The target is Cas2, a CRISPR-associated endoribonuclease from Alphaproteobacteria, and the binder is a nanobody of 119 residues.

Target sequence: MAYFIVNYQLNKDGQDYQNLWDEFERLEAQKAQRTVYLVDCNANDASSLLQHLRSLIDANDMMLVCELTEKPASFRSYEGTQAWIDARF

Starting nanobody: DVQLVESGGGLVQAGGSLRLSCAASGFTFSNGIEYWGRQAPGKGREWVSGINVGDGFMAYASSVKGRFTISRDNAKNTLYLQMNNLKPEDTALYYCARIEAGRSQDRYWGQGTQVTVSS

Computed backbone of the complex, before any changes:
């Protein structure tokens, strides 16, 4: 298993991306900030996870994925974020 | 028109195994996510496992990790779920589903196949 941080910038209203939100829910991803999710999955690397998630957004949307190889630090993250981190690192 | 037909359900004792199949027809899928969901009596639908048809990315619900394996035979346009070490709490109607790529709202479901795990 590998851990990732995903950040996005979407050009349409959030309600138009239900497939993306459903996918984050299916992955049991943790919403850490308004446009940031933490993901624990089987992806080989950040590029593989990015390729998967890109299938659920428009070609002109933005997404950045980075693998977490060390325990991340956070300040004032959404509820559940510190617990998600502590359970995995 | 896309149609999804599940098979392979049945009655099995706890600790046993079953393999579910989901045959798709209509068109060969190249992009999208196919997944297995389940619905136990008196409970809502639960996502179980999914596979991205385009790149093979796979994910599992925490309740089934290590016991279930999703796979797809692209030549047969068939999705599989290998279920091992089955528990009574796995008892449910299992259905396959497909979500189209992009922001499409098009979604397809099968009718489901019953899996019953006795203790």
């Amino acid at each position: 298993m590998a851990y990732f941080i995903v950040n996005y910038q979407l050009n349409k209203d959030g309600q138009d991306y239900q497939n993306l939100w459903d996918e984050f829910e299916r992955l049991e991803a943790q919403k850490a900030q308004r446009t940031v999710y933490l993901v624990d999955c089987n992806a080989n690397d950040a590029s593989s996870l990015l390729q998967h998630l890109r299938s659920l957004i428009d070609a002109n949307d933005m997404m950045l994925v980075c693998e977490l190889t060390e325990k991340p630090a956070s300040f004032r993250s959404y509820e559940g974020t510190q617990a998600w981190i502590d359970a995995r690192f | 028109d896309v149609q999804l037909v599940e098979s392979g359900g049945g009655l099995v004792q706890a600790g046993g195994s079953l393999r579910l199949s989901c045959a798709a027809s209509g068109f060969t899928f190249s992009n999208g996510i196919e997944y297995w969901g389940r619905q136990a009596p008196g409970k809502g639908r639960e996502w179980v496992s999914g596979i991205n048809v385009g790149d093979g990315f796979m994910a599992y619900a925490s309740s089934v990790k290590g016991r279930f394996t999703i796979s797809r035979d692209n030549a047969k346009n068939t999705l599989y779920l290998q279920m091992n070490n089955l528990k009574p709490e796995d008892t449910a109607l299992y259905y396959c589903a497909r979500i189209e790529a992009g922001r499409s709202q098009d979604r397809y479901w099968g009718q489901g196949t019953q899996v019953t795990v006795s203790s």

The site on Cas2 is mostly helical. One stretch presents N19, D22, E23 and R26, another presents Q51, H52, S55 and L56, and loops add K12, Y17 and D58. Residues are numbered sequentially along each chain, without an antibody numbering scheme. All structures and binding changes here are computed rather than measured. Each mutant is made from, and compared with, the best design so far, called the incumbent.

## D55T

Q: Is the D55T mutant a poorer binder of Cas2 than the starting design?

A: No, it is predicted to be a better binder, and it becomes the incumbent. In CDR2, aspartate lies against target Q51 and H52 and hydrogen bonds to the H52 backbone. Threonine keeps only the Q51 contact, so the contacts do not explain the gain. A neutral polar group may cost less than a charge to shield from water here.

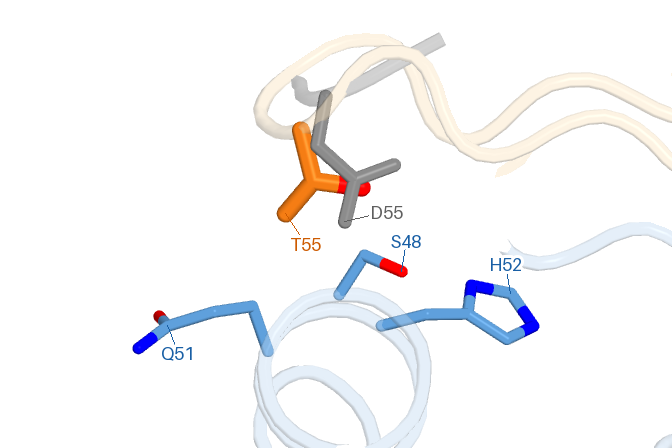
D55T, with the old side chain in gray, the new one in orange, and target S48, Q51 and H52 in blue. These views use one predicted model apiece and draw its polar contacts as dashes; a bond that most other predictions lack is treated as absent in the text.

## R103Y

Q: Is binding increased, decreased or unchanged by R103Y?

A: Decreased, in the prediction, so R103 stays. This CDR3 arginine rests against target K12, Y17 and D58 and forms a salt bridge with D58. Tyrosine touches the same residues, adds D16 and removes the like charge near K12, but it cannot form the bridge. That pairing seems to outweigh the nearby repulsion.

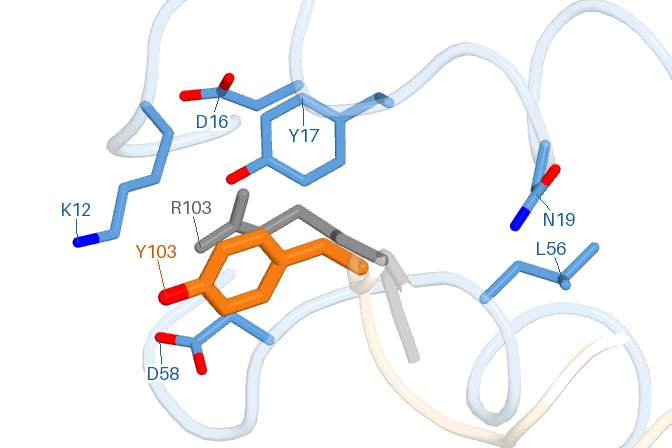
R103Y among target K12, D16, Y17, N19, L56 and D58.

## Q105S

Q: For binding, is Q105S one to keep or toss?

A: Keep; modelled binding improves, and the substitution is carried forward. Glutamine at this CDR3 position only grazes target Q18, whereas serine hydrogen bonds to target N19. Binder R103 also gains hydrogen bonds to the backbone of target D16, Q18 and N19, although binder N52 loses its bond to the target H52 backbone and binder S104 its backbone bond to N19. The shorter side chain may let the loop settle more snugly.

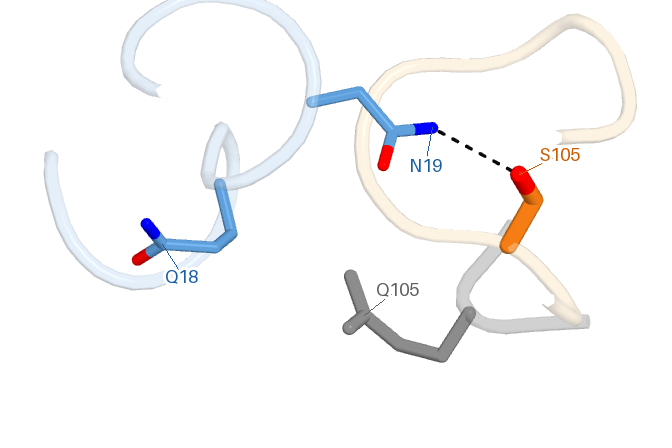
Q105S beside target Q18 and N19.

## R107Y

Q: Would the R107Y mutant bind Cas2 less well than the incumbent?

A: No, it is expected to bind better, and it takes over as incumbent. The CDR3 arginine hydrogen bonds to target N19 and forms a salt bridge with D22. Tyrosine instead hydrogen bonds to D22 and R26. Binder Y35 also gains contact and a hydrogen bond with R26, and binder I99 meets N19. A neutral hydroxyl, able to donate and accept, probably suits this patch of opposite charges better than another positive group.

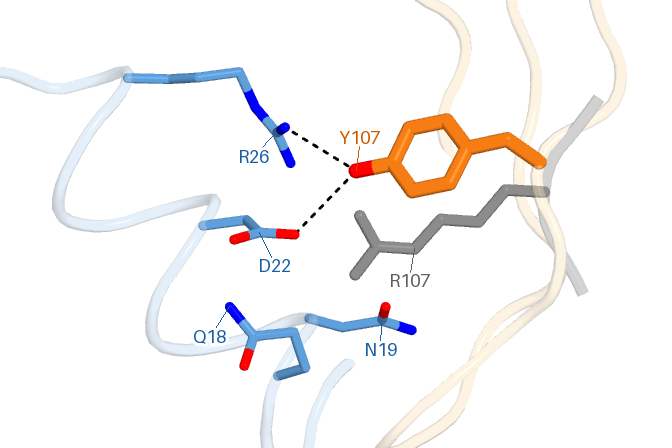
R107Y with target Q18, N19, D22 and R26.

## I99P

Q: Would I99P leave the nanobody binding any differently from the incumbent?

A: Yes, far more weakly by prediction, so I99 remains. Isoleucine in CDR3 leans on target N19, while proline makes no lasting contact. The backbone of binder G102 loses its hydrogen bonds to target N19 and S55, and binder Y35 loses its bond to R26, while binder I33 and R103 pick up contacts. Proline's constrained backbone likely reshapes the loop.

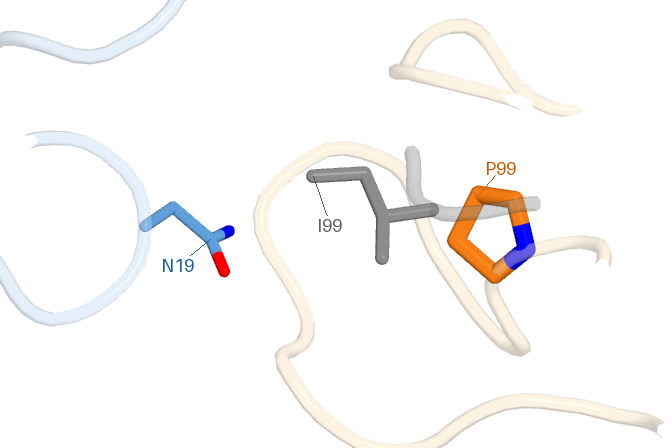
I99P shown with target N19.

## A101L

Q: True or false: A101L makes the nanobody a weaker binder of Cas2?

A: True, its computed binding is much weaker, and alanine is retained. A101 in CDR3 sits against target S55. Leucine reaches N19 and L56 instead, but binder Y35 loses its hold on target R26 and binder I99 leaves N19. The extra bulk appears to push neighboring side chains off the target.

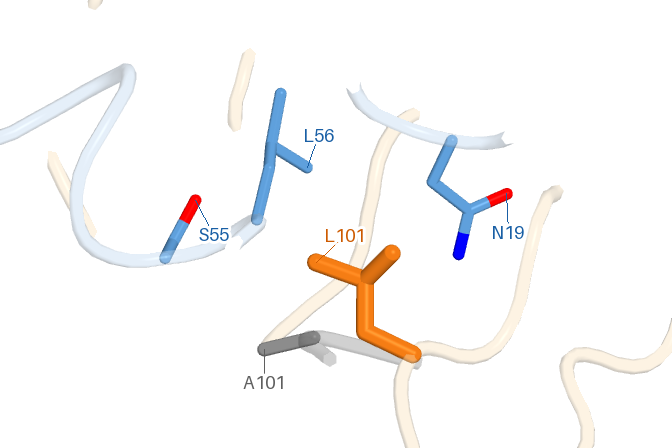
A101L near target N19, S55 and L56.

## Y35N

Q: Is the Y35N mutant a poorer binder than the incumbent?

A: No, it is predicted to be about equivalent, and the incumbent stands. Tyrosine in CDR1 lies along target R26 and hydrogen bonds to it, whereas the shorter asparagine hardly reaches it. The tyrosine's contact therefore seems to add little overall.

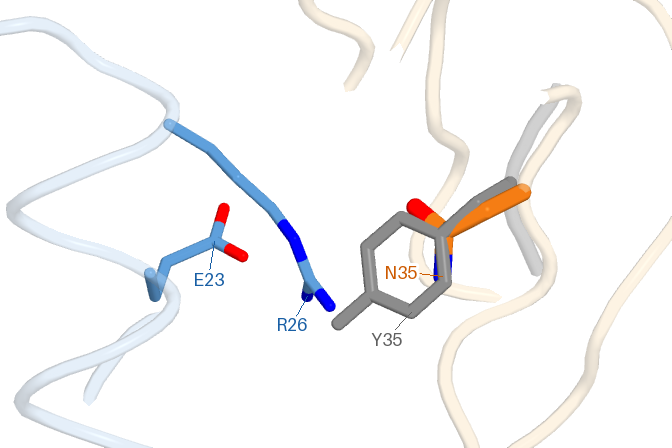
Y35N with target E23 and R26.

## I33T

Q: Does I33T leave binding increased, decreased or unchanged?

A: Decreased, according to the model, so isoleucine stays. I33 in CDR1 makes a hydrophobic contact with target L56. Threonine gives that up and merely brushes target H52. It is probably too short and too polar to cover the leucine.

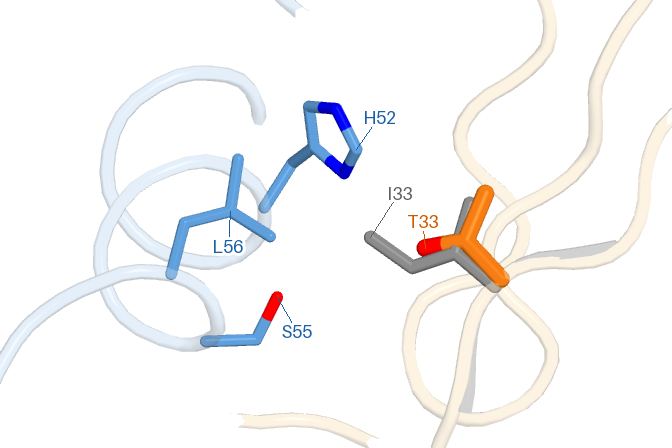
I33T alongside target H52, S55 and L56.

## S104Q

Q: S104Q: keep or toss, as far as binding goes?

A: Either. Predicted binding is essentially unaffected, and the incumbent retains serine. S104 in CDR3 only skims target D16, Q18 and N19. Glutamine rests on D16 and hydrogen bonds to it and to the target Q15 backbone, but binder S105 loses its backbone bond to N19. The gains and the loss may cancel.

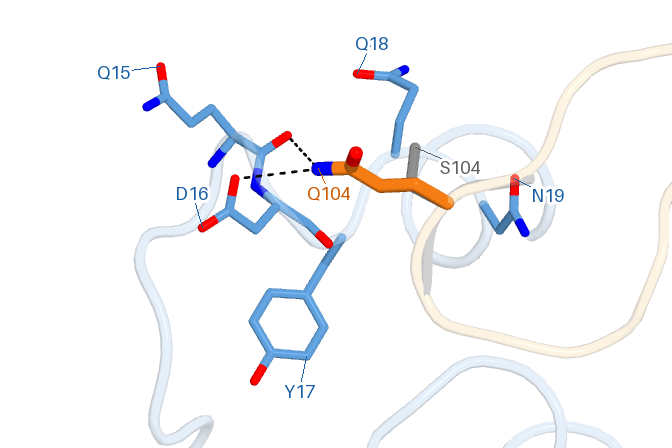
S104Q with target Q15, D16, Y17, Q18 and N19.

## Y35R

Q: Would the Y35R mutant bind less well than the incumbent?

A: Yes, less well as modelled, and it is set aside. Arginine in CDR1 forms a salt bridge with target E23 and still touches R26, but it replaces tyrosine's hydrogen bond to R26 with a like charge. Binder I99 also loses contact with target N19, binder S105 its backbone bond to N19, and binder Y107 its bond to D22. Repulsion and disturbed neighbors plausibly cost more than the bridge returns.

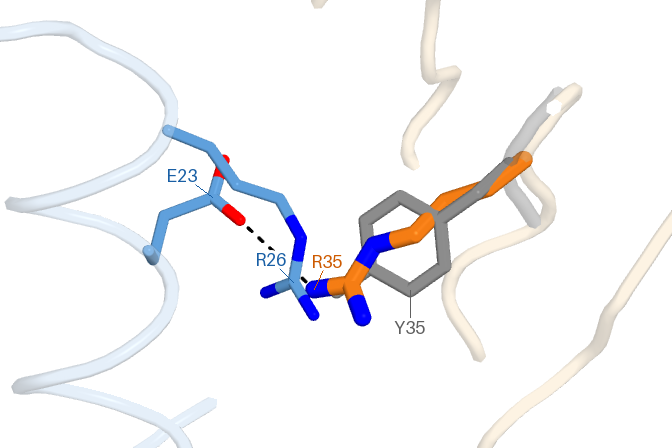
Y35R beside target E23 and R26.

## I33L

Q: Would the nanobody bind any differently with I33L?

A: No, essentially no differently in the prediction, so the incumbent is unchanged. Leucine preserves this CDR1 position's contact with target L56 and adds target H52. Together with the threonine result, this suggests that a hydrophobic side chain of sufficient size matters more than its branching.

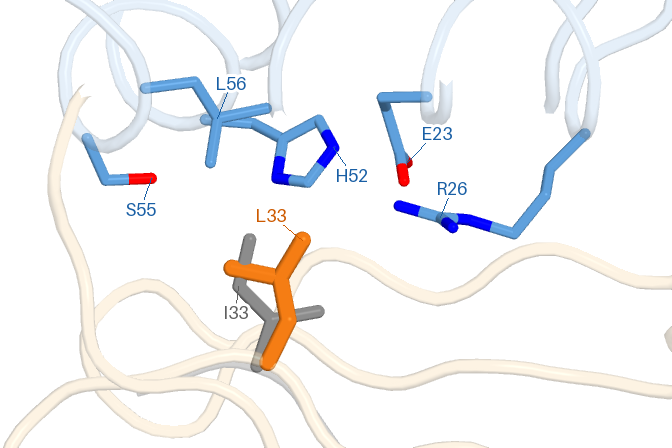
I33L among target E23, R26, H52, S55 and L56.

## N52S

Q: True or false: N52S weakens binding to Cas2?

A: True, predicted binding becomes far weaker, and asparagine stays. Binder N52 in CDR2 touches target H52 and hydrogen bonds to both it and target S55. Serine keeps the touch but neither bond, and binder S105 loses its backbone bond to target N19. Serine is likely too short to link the partners that the amide reaches.

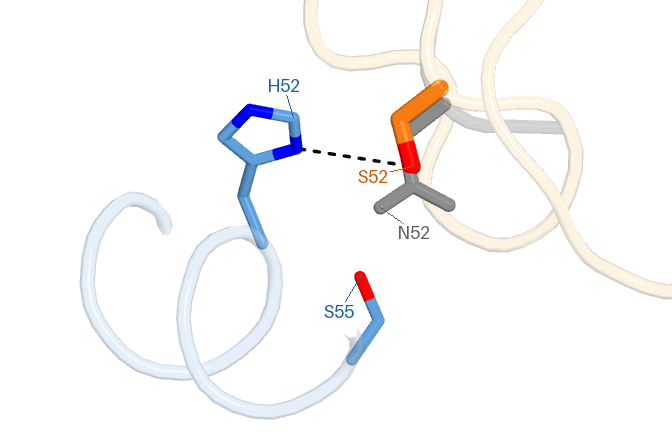
Binder substitution N52S with target H52 and S55.

## F57T

Q: Is the F57T mutant a poorer binder of Cas2 than the incumbent?

A: Yes, it is predicted to be far poorer, so F57 is retained. The CDR2 phenylalanine nestles among target L27, C41, A43, L49 and H52, a largely hydrophobic patch. With threonine, the nanobody adopts a different pose, in which residue 57 has only a glancing contact with target N19. The ring appears to anchor the binder's orientation.

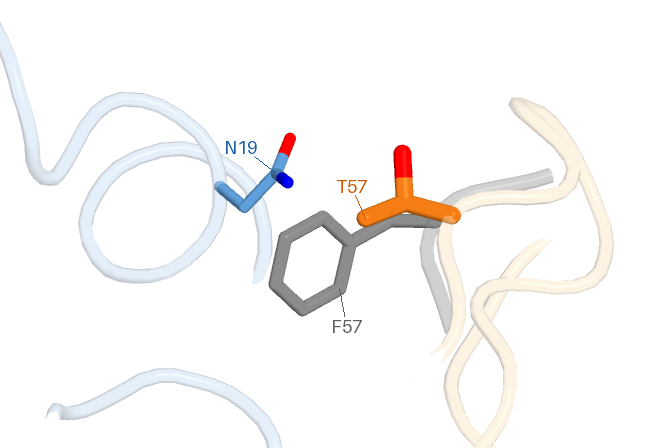
F57T with target N19, the old binder laid onto the new pose.

## N52H

Q: How is binding affected by N52H: increased, decreased or unchanged?

A: Greatly decreased, as computed, and the incumbent holds. The new CDR2 histidine still touches target H52 and hydrogen bonds to target S55, but lacks asparagine's bond to target H52. In CDR3, G102 loses its backbone bond to target N19, and R103 loses its packing against D16 and its backbone bond with Q18. Since smaller and larger polar replacements both fare badly, the amide's particular geometry seems to matter.

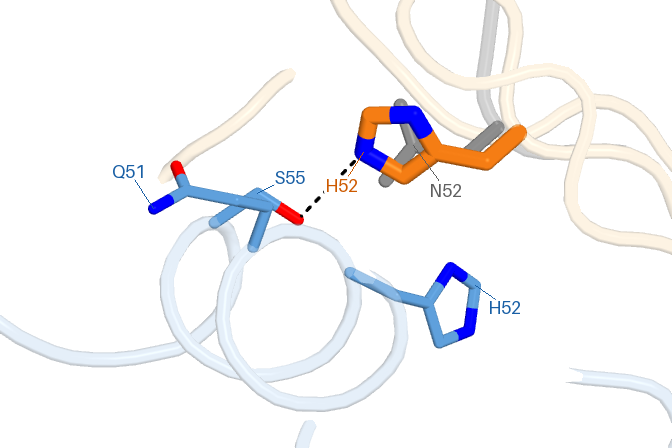
Binder substitution N52H with target Q51, H52 and S55.

## Y35F

Q: On binding alone, should Y35F be kept or tossed?

A: Either. Modelled binding hardly moves, and tyrosine stays. Without the hydroxyl, this CDR1 residue loses its hydrogen bond to target R26 and nearly all contact with it. This agrees with Y35N in suggesting that the bond is dispensable.

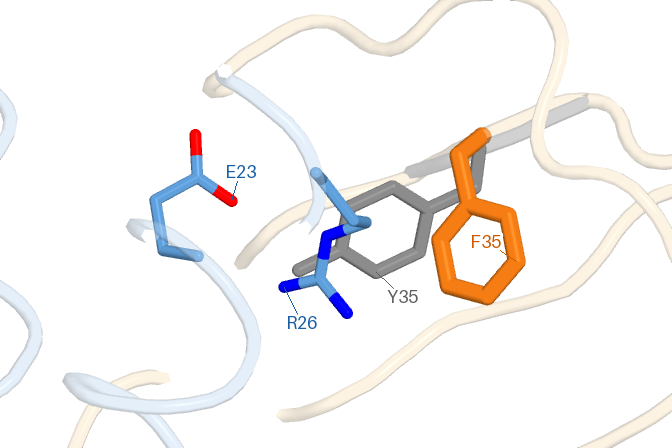
Y35F near target E23 and R26.

## T55V

Q: Would the T55V mutant bind Cas2 less well than the incumbent?

A: Yes, it is expected to bind far less well, so threonine remains. Valine keeps this CDR2 position's contact with target Q51 and adds target H52. However, binder N52 loses its hydrogen bond to target S55, and binder S105 its backbone bond to N19. Valine is close to threonine in shape, so the hydroxyl may help hold the local arrangement, though it shows no hydrogen bond of its own to the target.

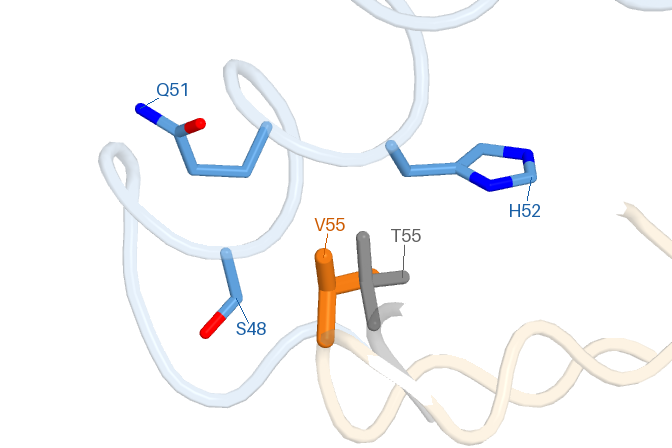
T55V beside target S48, Q51 and H52.

## S105V

Q: Would S105V leave the nanobody binding any differently from the incumbent?

A: Yes, far more weakly in the prediction, and serine is kept. S105 in CDR3 hydrogen bonds to target N19 through both side chain and backbone. The valine mutant cannot be placed reliably on Cas2, so its contacts are unknown. Losing the hydroxyl and adding a branch could unsettle the loop, but that explanation is tentative.

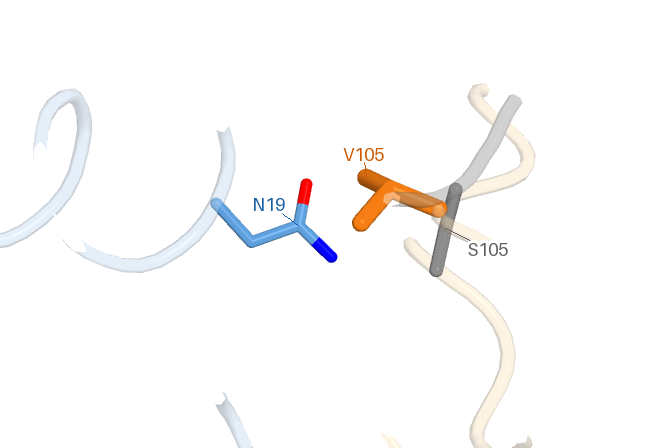
S105V with target N19, the mutant laid onto the earlier design's pose.

## The overall best design

The best design carries D55T, Q105S and R107Y. It is predicted to bind far better than the start, and its interface is modelled with confidence.

Final sequence: DVQLVESGGGLVQAGGSLRLSCAASGFTFSNGIEYWGRQAPGKGREWVSGINVGTGFMAYASSVKGRFTISRDNAKNTLYLQMNNLKPEDTALYYCARIEAGRSSDYYWGQGTQVTVSS

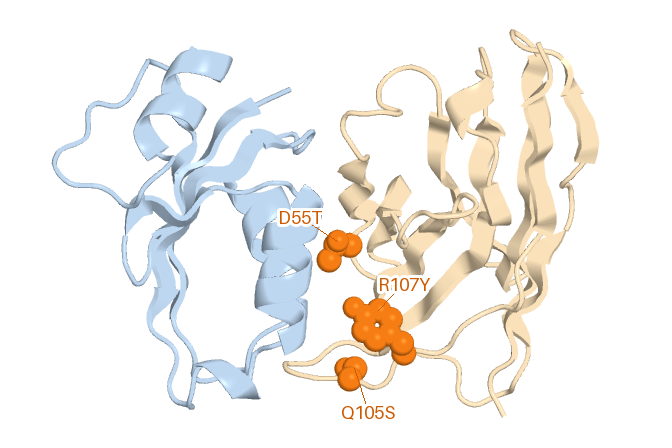
The whole final complex, with Cas2 in pale blue, the nanobody in pale orange, and the side chains that differ from the start as orange spheres.

## What Cas2 wants from a binder

In CDR2, the predictions favor phenylalanine at 57 to fill the hydrophobic patch around target L27 and L49, asparagine at 52 to link target H52 and S55, and neutral, polar threonine at 55 over aspartate or valine. In CDR1, they favor isoleucine or leucine at 33 against target L56, while position 35 accepts tyrosine, phenylalanine or asparagine.

In CDR3, they favor a loop fitted closely around target N19, with isoleucine at 99, a small alanine at 101 and serine at 105, and with the G102 backbone bonded to the target. Arginine at 103 pairs with target D58, and tyrosine at 107 links target D22 and R26.

The predictions argue against positive charge near target R26, proline at binder position 99, and added bulk at 101 or 105. They also disfavor threonine in place of the hydrophobic residues at 33 and 57, and valine in place of the hydroxyl-bearing residues at 55 and 105. A new contact is worth judging by what the rest of the interface gives up for it.